# A nanobody against a Micrococcaceae glutaredoxin family protein

The nanobody covers a stretch of β-strands, an adjoining loop and one side of a helix on its target, a glutaredoxin family protein from Micrococcaceae. All structures here are predicted, and the effects on binding are computed from them rather than measured.

Target sequence: MSLQITVYTKDDCGDCARTKKLLTQKGIAHATKHVAEDNATLIASLRSISDAKGIPLGMPMVEVTNLDLGETEQWFGHRPDLVLQHIINPTRRRG

Starting nanobody: QVQLVETGGGLVQAGGSLRLSCVASGGINSSPLTGWFRQAPGKERDFVAGISRLGGITYYQDSVKGRFTISRDNAKNTVYLQMNSLKPEDTAVYYCKASAHNPERPGTPESVWGRGTLVTVSS

Predicted complex (target, then binder):
């Protein structure tokens, strides 16, 4: 089972720091992708995701991809409950 | 509703090449990961390759790294799998997978699979 975890961050983001700290404290490997304020394409993509979920755009955005299942979970904000649910204790199914 | 159609399968000798196409209708661009899976007879469907929407990050199963290349053409709503140096163990039905958001039911995205395309690699 391979989980690929990316934390999308911005400048001066306390929740980004808290989320990365939680992942690091739990020994969970992750990539960080900084979202530059002038990256209009990436910001529009992130807003499309938040709009589909019916929530305001806020950082961080955490993306968890399960390569064995080809599934991706995405959430916004510092969410220790979702880290537990999707990263620490994920439900794993084969076919 | 997103619908996926795979094409490009066929019979090829070992060492040969094929290019698979996955053409989507209705919003494949919203899928956070578009991927290829394969299922050999009597086996479970296994991940082969994926391409992320954010950042265009590509992922490969170890057994296909260096031989297969996934790519995307957003103008055509198409994801490709270029398969080179094919081996008999690559024989399988290849499926394209994406996730789709339903605007009437925000929340958990729905998984969408194509019908599959058969690749047979003869020794």
């Amino acid at each position: 089972m391979s989980l690929q975890i990316t934390v999308y961050t911005k400048d001066d983001c306390g929740d980004c720091a808290r989320t990365k700290k939680l992942l690091t404290q739990k020994g969970i490997a992750h990539a960080t992708k900084h979202v530059a304020e002038d990256n209009a394409t990436l910001i529009a993509s992130l807003r499309s995701i938040s709009d589909a979920k019916g929530i305001p755009l806020g950082m961080p955005m955490v993306e968890v991809t399960n390569l064995d299942l080809g599934e991706t979970e995405q959430w916004f904000g510092h969410r220790p409950d979702l880290v537990l649910q999707h990263i620490i204790n994920p439900t794993r199914r084969r076919g | 509703q997103v619908q996926l159609v795979e094409t490009g399968g066929g019979l090829v000798q070992a060492g040969g090449s094929l290019r698979l196409s996955c053409v989507a209708s209705g919003g494949i661009n919203s899928s956070p990961l578009t991927g290829w899976f394969r299922q050999a007879p009597g086996k479970e469907r296994d991940f082969v390759a994926g391409i992320s929407r954010l950042g265009g990050i590509t992922y490969y199963q170890d057994s296909v790294k260096g031989r297969f290349t996934i790519s995307r053409d957003n103008a055509k709503n198409t994801v490709y799998l270029q398969m080179n140096s094919l081996k008999p163990e690559d024989t399988a039905v290849y499926y394209c997978k994406a996730s789709a958001h339903n605007p009437e039911r925000p929340g958990t995205p729905e998984s969408v699979w194509g019908r599959g395309t058969l690749v047979t690699v003869s020794s």

Numbering is sequential along each chain. Mutations are always in the binder, and each variant is built on and compared with the current lead, initially the starting nanobody.

## 1. p.Leu54Phe

The p.Leu54Phe variant ranks far worse and is dropped. In CDR2, Leu54 nestles between the target's Tyr8 and helix residues Leu42, Ser45 and Ile49. Phenylalanine leaves no reliable binding arrangement, suggesting that its rigid ring is too bulky for this mostly hydrophobic patch.

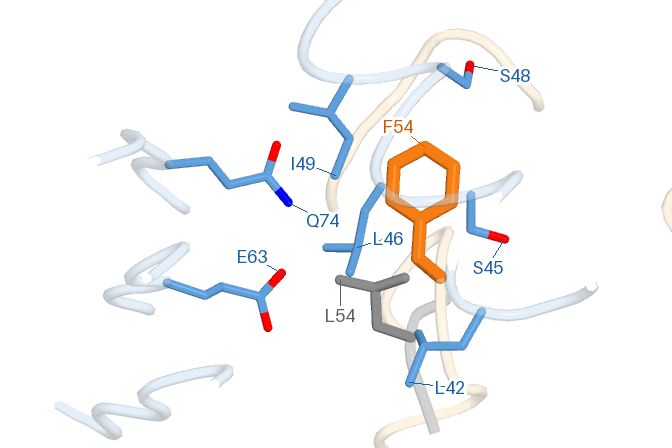
The p.Leu54Phe site with target Leu42, Ser45 and Ile49, showing the old side chain in gray, the new in orange and target residues in blue. In every panel, a dashed line is a polar contact in that particular model; the text follows the consensus of the predictions, so the two can differ.

## 2. p.Pro32Ser

With p.Pro32Ser, predicted binding is reduced, so proline stays. This CDR1 residue rests against target Thr72 and Gln74, whereas the serine variant cannot be placed with confidence. Proline may contribute both a nonpolar surface and a stiffer loop.

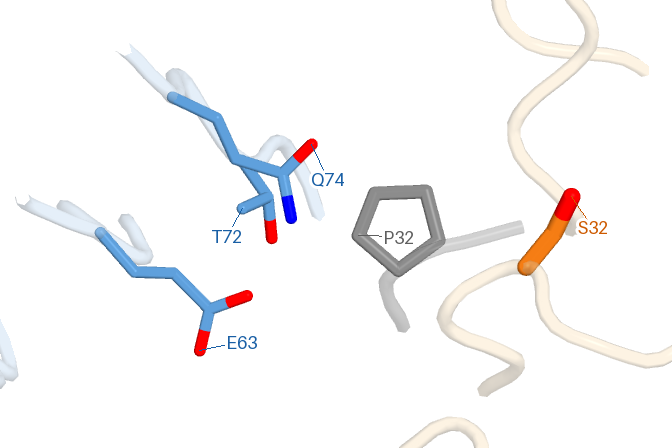
The p.Pro32Ser variant laid onto the earlier pose, with target Thr72 and Gln74.

## 3. p.Pro109Ser

The p.Pro109Ser mutation is predicted to be advantageous and enters the lead. Neither residue at this CDR3 position touches the target consistently. The binder shifts, gaining a hydrogen bond from its Leu54 backbone to target Tyr8, while its Phe37 loses target Leu69 and its Lys97 loses a salt bridge to target Glu71. These contacts do not clearly explain the gain.

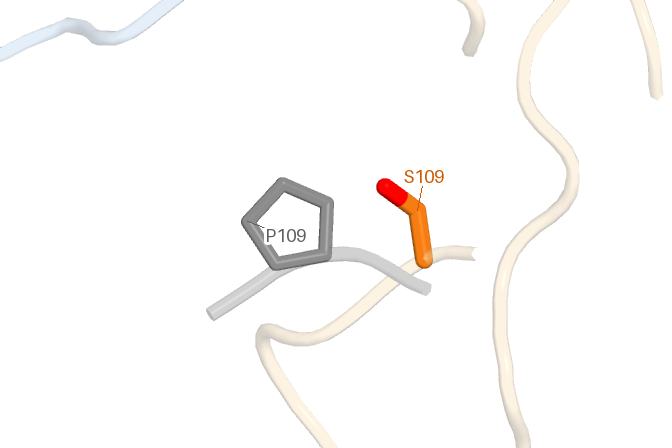
The p.Pro109Ser site, with no target residue close enough to draw.

## 4. p.Ile57Phe + p.Tyr59Gln

The modelled interface deteriorates sharply with p.Ile57Phe + p.Tyr59Gln, and neither is kept. In the lead's CDR2, Ile57 lies against target Thr6, and Tyr59 against target Gln4 and Leu67. The variant has no dependable placement; the added ring, the lost ring or both could be responsible.

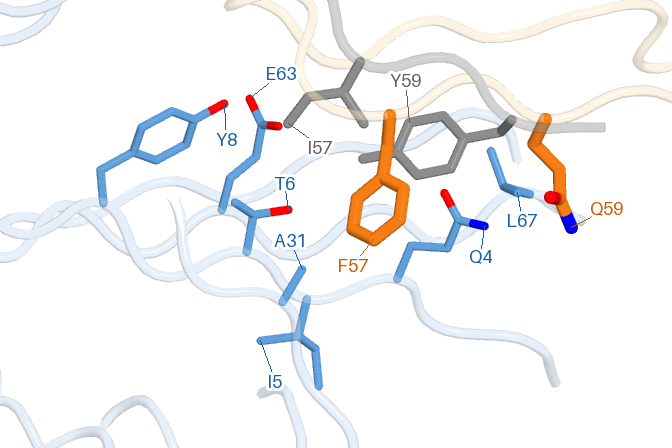
The p.Ile57Phe + p.Tyr59Gln sites with target Gln4, Thr6 and Leu67.

## 5. p.Gly55Glu

The p.Gly55Glu variant ranks better and becomes the current lead. Gly55 in CDR2 only grazes target Tyr8, Lys33 and Leu42, while glutamate lies against Tyr8 and Leu42, plausibly filling empty space, with the lysine nearby to offset its charge. The binder's Lys97 regains its salt bridge to Glu71, although the Leu54 backbone hydrogen bond disappears.

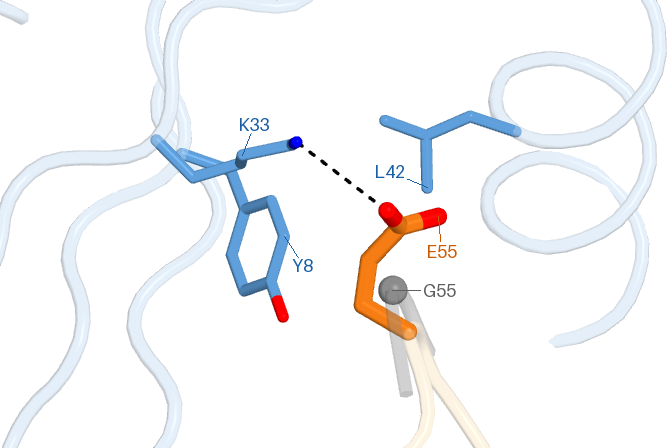
The p.Gly55Glu site with target Tyr8, Lys33 and Leu42.

## 6. p.Leu33Ser

The p.Leu33Ser mutation is predicted to be severely damaging and is set aside. Leu33 in CDR1 covers target Thr65 and Gly70, and without it the modelled complex becomes uncertain. Serine is probably too small and polar to cover that surface.

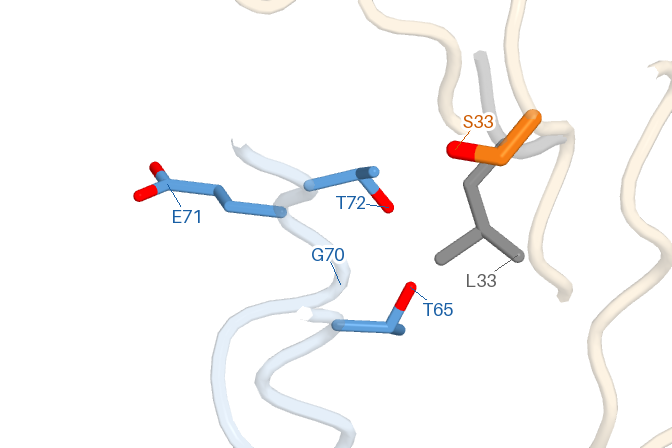
The p.Leu33Ser variant laid onto the earlier pose, with target Thr65 and Gly70.

## 7. p.Tyr59Ser

Predicted binding is greatly reduced by p.Tyr59Ser, leaving the lead unchanged. Tyrosine spans target Gln4 and Leu67, and the serine variant finds no convincing orientation. This single mutation suggests that the broad aromatic side chain matters.

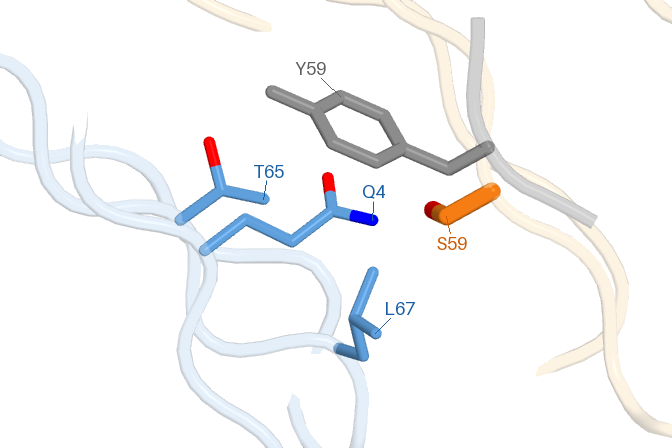
The p.Tyr59Ser site with target Gln4, Thr65 and Leu67.

## 8. p.Leu54Arg + p.Tyr59Ile

Together, p.Leu54Arg + p.Tyr59Ile rank far worse and are discarded. No trustworthy complex emerges. Arginine brings a charge to the patch around target Leu42, Leu46 and Ile49, while isoleucine replaces the ring that meets Gln4 and Leu67. Either could be costly.

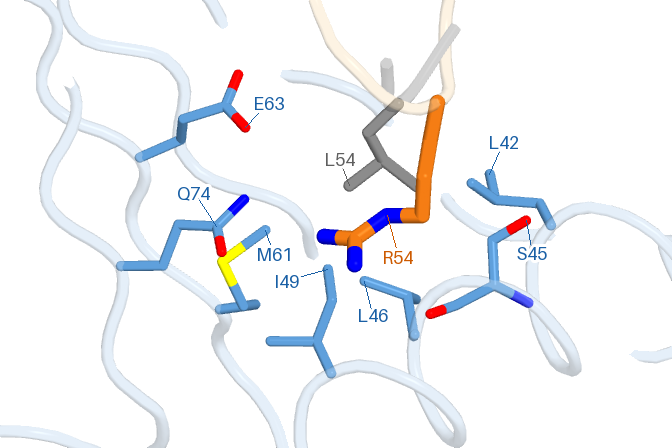
The p.Leu54Arg mutation laid onto the earlier pose, with target Leu42, Leu46 and Ile49.

## 9. p.Leu54Asn

With p.Leu54Asn, the modelled interface deteriorates badly, so leucine remains. The contacts with target Tyr8 and the helix give way to an uncertain placement. Asparagine is close to leucine in size, which suggests that this site also needs a nonpolar side chain.

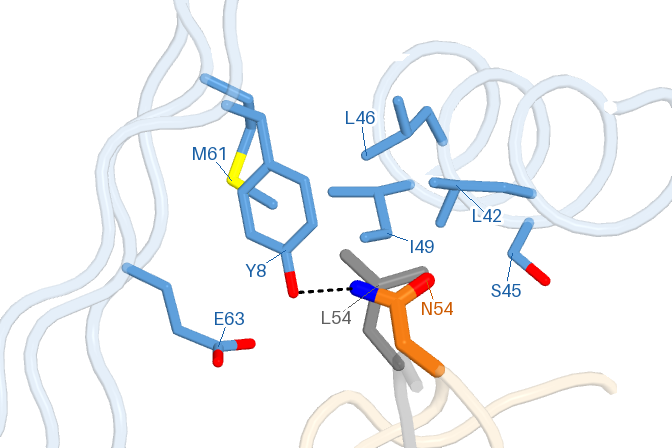
The p.Leu54Asn site with target Tyr8, Leu42, Leu46 and Ile49.

## 10. p.Leu33Pro + p.Ser111Arg

The pair p.Leu33Pro + p.Ser111Arg is predicted to be very damaging and is not retained. Leu33 covers target Thr65 and Gly70, while Ser111 in CDR3 only brushes target Glu71. The variant cannot be positioned reliably. Proline could distort CDR1, and arginine could be repelled by target Arg93, but their effects cannot be separated.

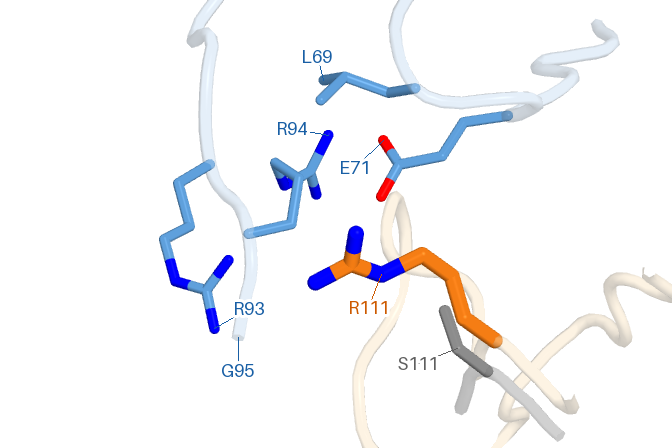
The p.Ser111Arg site with target Glu71, Arg93 and Arg94.

## 11. p.Lys97Arg

The p.Lys97Arg mutation is predicted to be tolerated, ranking about the same, and the lead keeps lysine. Both CDR3 side chains hydrogen-bond to the backbone of target Leu69 and Gly70. Arginine loses the Glu71 salt bridge but leans on Gly70, so that bridge appears dispensable here.

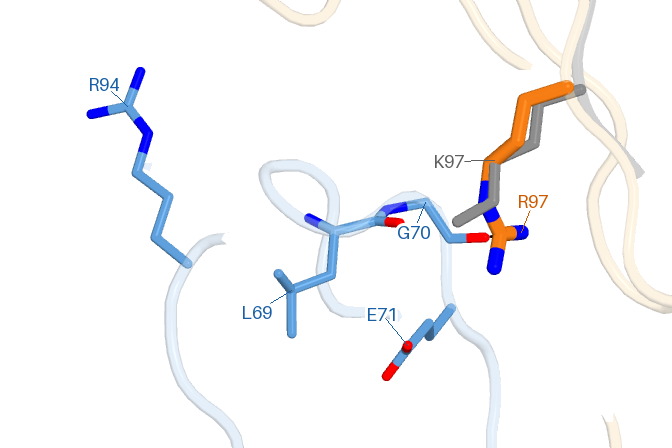
The p.Lys97Arg site with target Leu69, Gly70 and Glu71.

## 12. p.Ile57Lys

The modelled interface improves with p.Ile57Lys, which joins the lead. Isoleucine makes only glancing contact with target Thr6 and Tyr8. Lysine hydrogen-bonds to both and forms a salt bridge with target Glu63, while the binder's Glu55 gains a hydrogen bond to Tyr8. A long, positive side chain seems well matched to this cluster of hydroxyl and acidic groups.

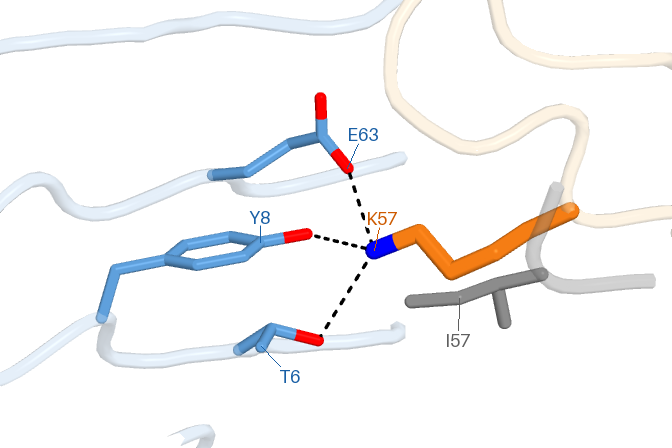
The p.Ile57Lys site with target Thr6, Tyr8 and Glu63.

## 13. p.Leu54Pro

The p.Leu54Pro variant ranks far worse and goes no further. Leucine reaches target Tyr8, Leu42, Leu46 and Ile49, but proline yields no credible docking. Although nonpolar, it is shorter and constrains the backbone, so shape probably matters alongside hydrophobicity.

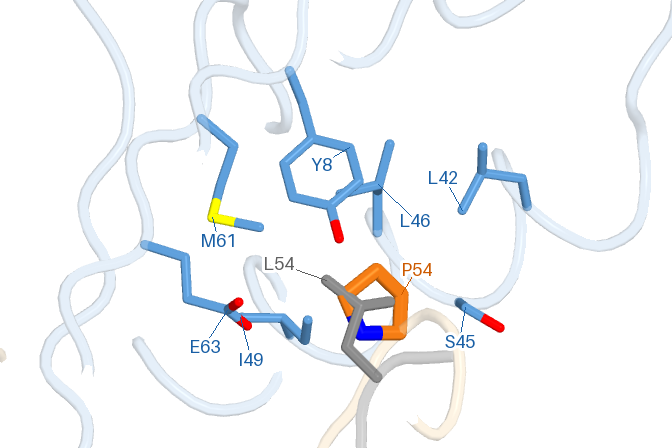
The p.Leu54Pro site with target Tyr8, Leu42, Leu46 and Ile49.

## 14. p.Glu110Ser

Predicted binding is essentially unchanged by p.Glu110Ser, which is not adopted. Neither side chain at this CDR3 position holds a lasting target contact, consistent with the charge contributing little.

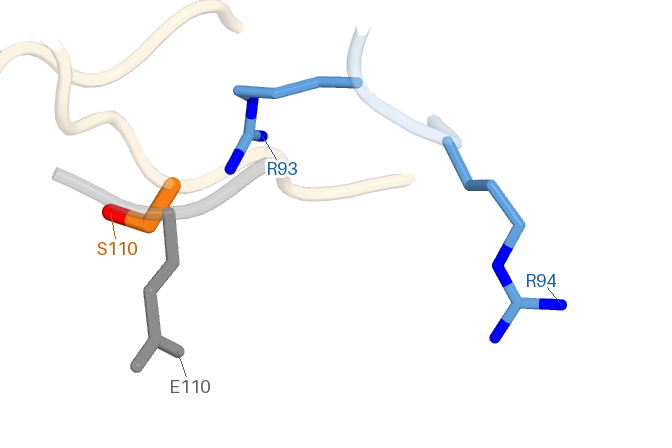
The p.Glu110Ser site with target Arg93 and Arg94.

## 15. p.Tyr59Leu

With p.Tyr59Leu, predicted binding is much reduced, and tyrosine stays. Leucine still meets target Gln4 and Leu67 and adds Thr65, but the binder shifts. Its Leu33 loses Thr65, while its Phe47 gains Gly70 and its Leu54 gains Ser45. The new contacts evidently do not compensate; tyrosine may hold the binder in a better orientation.

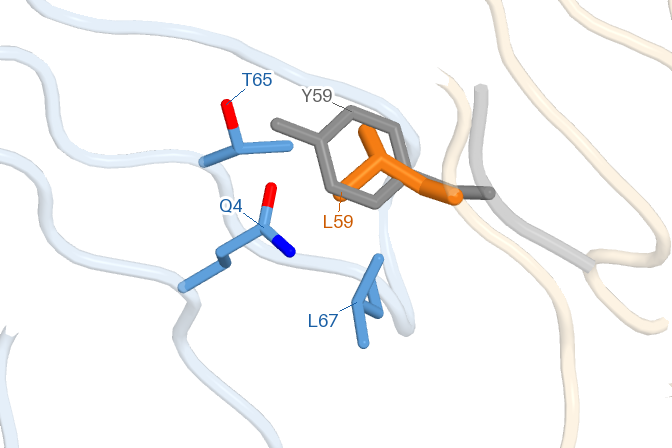
The p.Tyr59Leu site with target Gln4, Thr65 and Leu67.

## 16. p.Leu33Phe + p.Ser99Thr

The combination p.Leu33Phe + p.Ser99Thr ranks better, and both are carried forward. Phenylalanine keeps target Thr65 and Gly70 and trades Glu71 for Leu67, a more natural partner for a nonpolar ring. In CDR3, Thr99 lightly touches Gly70, where serine had no stable contact. Either or both may supply the gain.

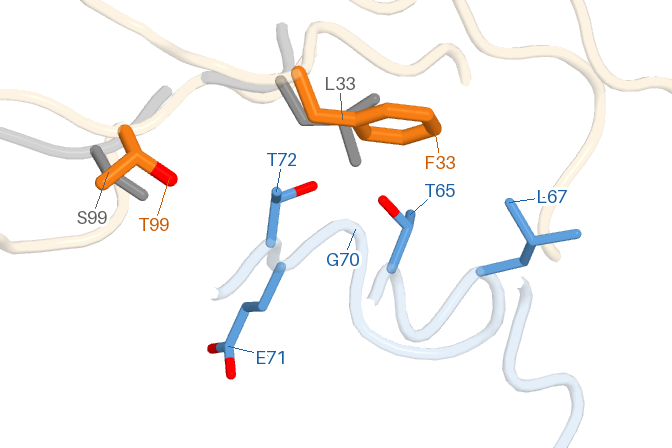
The p.Leu33Phe + p.Ser99Thr sites with target Thr65, Leu67 and Gly70.

## 17. p.Phe33Leu + p.Ser111Leu

The modelled interface deteriorates steeply with p.Phe33Leu + p.Ser111Leu, so the lead stands. Leu33 gives up target Leu67 for Glu71, and Leu111, like serine, only skims Glu71. In the binder's framework, Phe47 gains Gly70 and Phe37 loses Asp68. The result fits a benefit from Phe33, but the second mutation prevents a firm attribution.

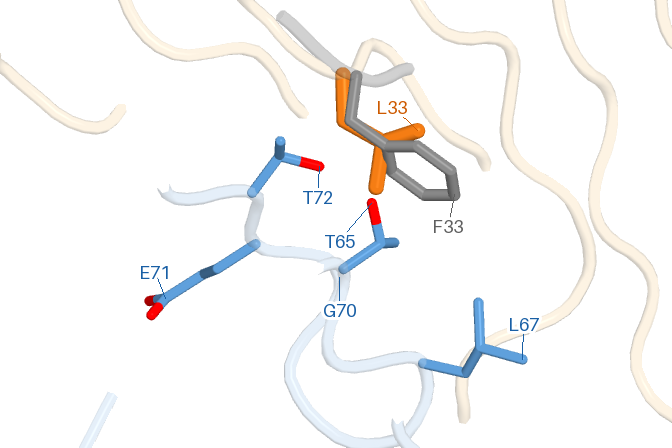
The p.Phe33Leu site with target Thr65, Leu67, Gly70 and Glu71.

## 18. p.Arg53Phe

The p.Arg53Phe mutation is predicted to be highly damaging and is rejected. Arg53 in CDR2 just reaches target Ser48 and Ile49, and phenylalanine just reaches Ser45. Yet the binder moves: its Glu55 loses Leu42, and its Lys57 loses the Tyr8 hydrogen bond and Glu63 salt bridge. Arginine may matter indirectly, by positioning the loop.

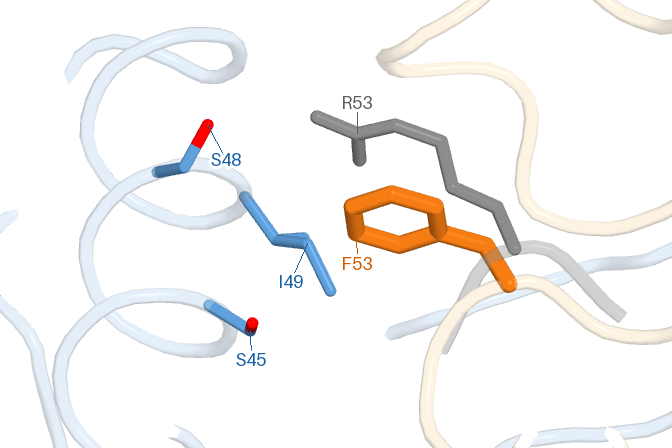
The p.Arg53Phe site with target Ser45, Ser48 and Ile49.

## 19. p.Pro32Ile + p.Lys57Thr

The p.Pro32Ile + p.Lys57Thr variant ranks far worse and is not kept. Isoleucine preserves proline's contact with target Thr72, whereas threonine loses lysine's bonds to Thr6, Tyr8 and Glu63. That loss is the likelier cause, though an effect on CDR1 cannot be excluded.

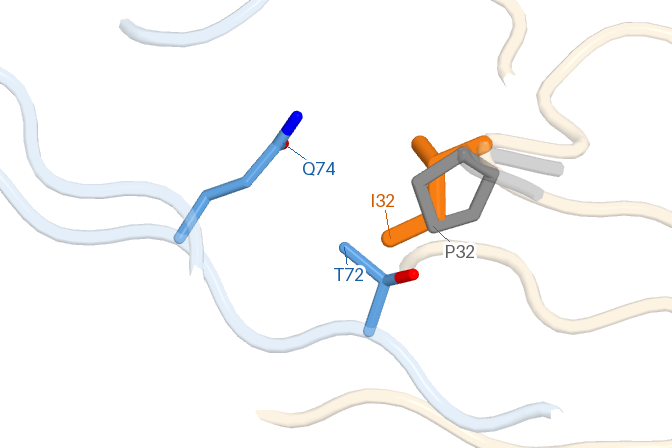
The p.Pro32Ile site with target Thr72 and Gln74.

## The resulting design

The best design is variant 16, carrying p.Leu33Phe + p.Gly55Glu + p.Ile57Lys + p.Ser99Thr + p.Pro109Ser. It ranks far better than the start, and its interface is predicted with confidence.

Final sequence: QVQLVETGGGLVQAGGSLRLSCVASGGINSSPFTGWFRQAPGKERDFVAGISRLEGKTYYQDSVKGRFTISRDNAKNTVYLQMNSLKPEDTAVYYCKATAHNPERPGTSESVWGRGTLVTVSS

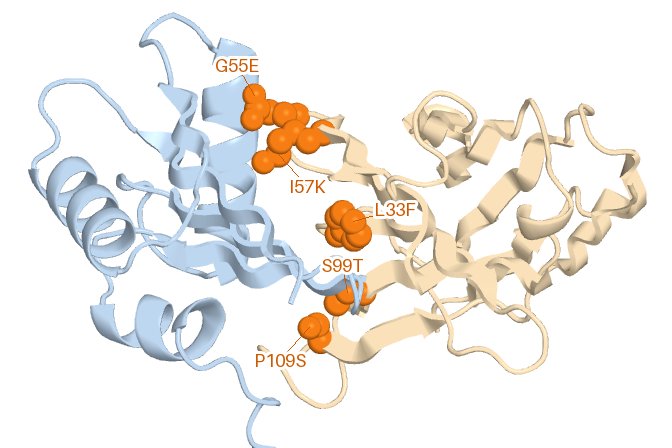
The final complex, with the target pale blue, the binder pale orange and side chains that differ from the start as orange spheres.

## What this target wants

In CDR2, the predictions favor leucine at 54 against the target's Tyr8, Leu42, Leu46 and Ile49, and tyrosine at 59 across Gln4 and Leu67. Between them, they favor long, charged side chains: Lys57 for target Thr6, Tyr8 and Glu63, and Glu55, which in the final model hydrogen-bonds to Tyr8 and forms a salt bridge with target Lys33.

Around the target's Leu67–Gly70 loop, the models favor nonpolar cover from binder Phe33, tested alongside Thr99, and from framework Phe37 and Phe47, which were not varied. Binder Pro32 rests on target Thr72, and either lysine or arginine at 97 can hydrogen-bond to the loop's backbone. Serine is preferred to proline at 109, for unclear reasons.

The predictions argue against aromatic, polar or proline replacements for Leu54, smaller side chains at 59, serine at 32 or 33, and phenylalanine at 53.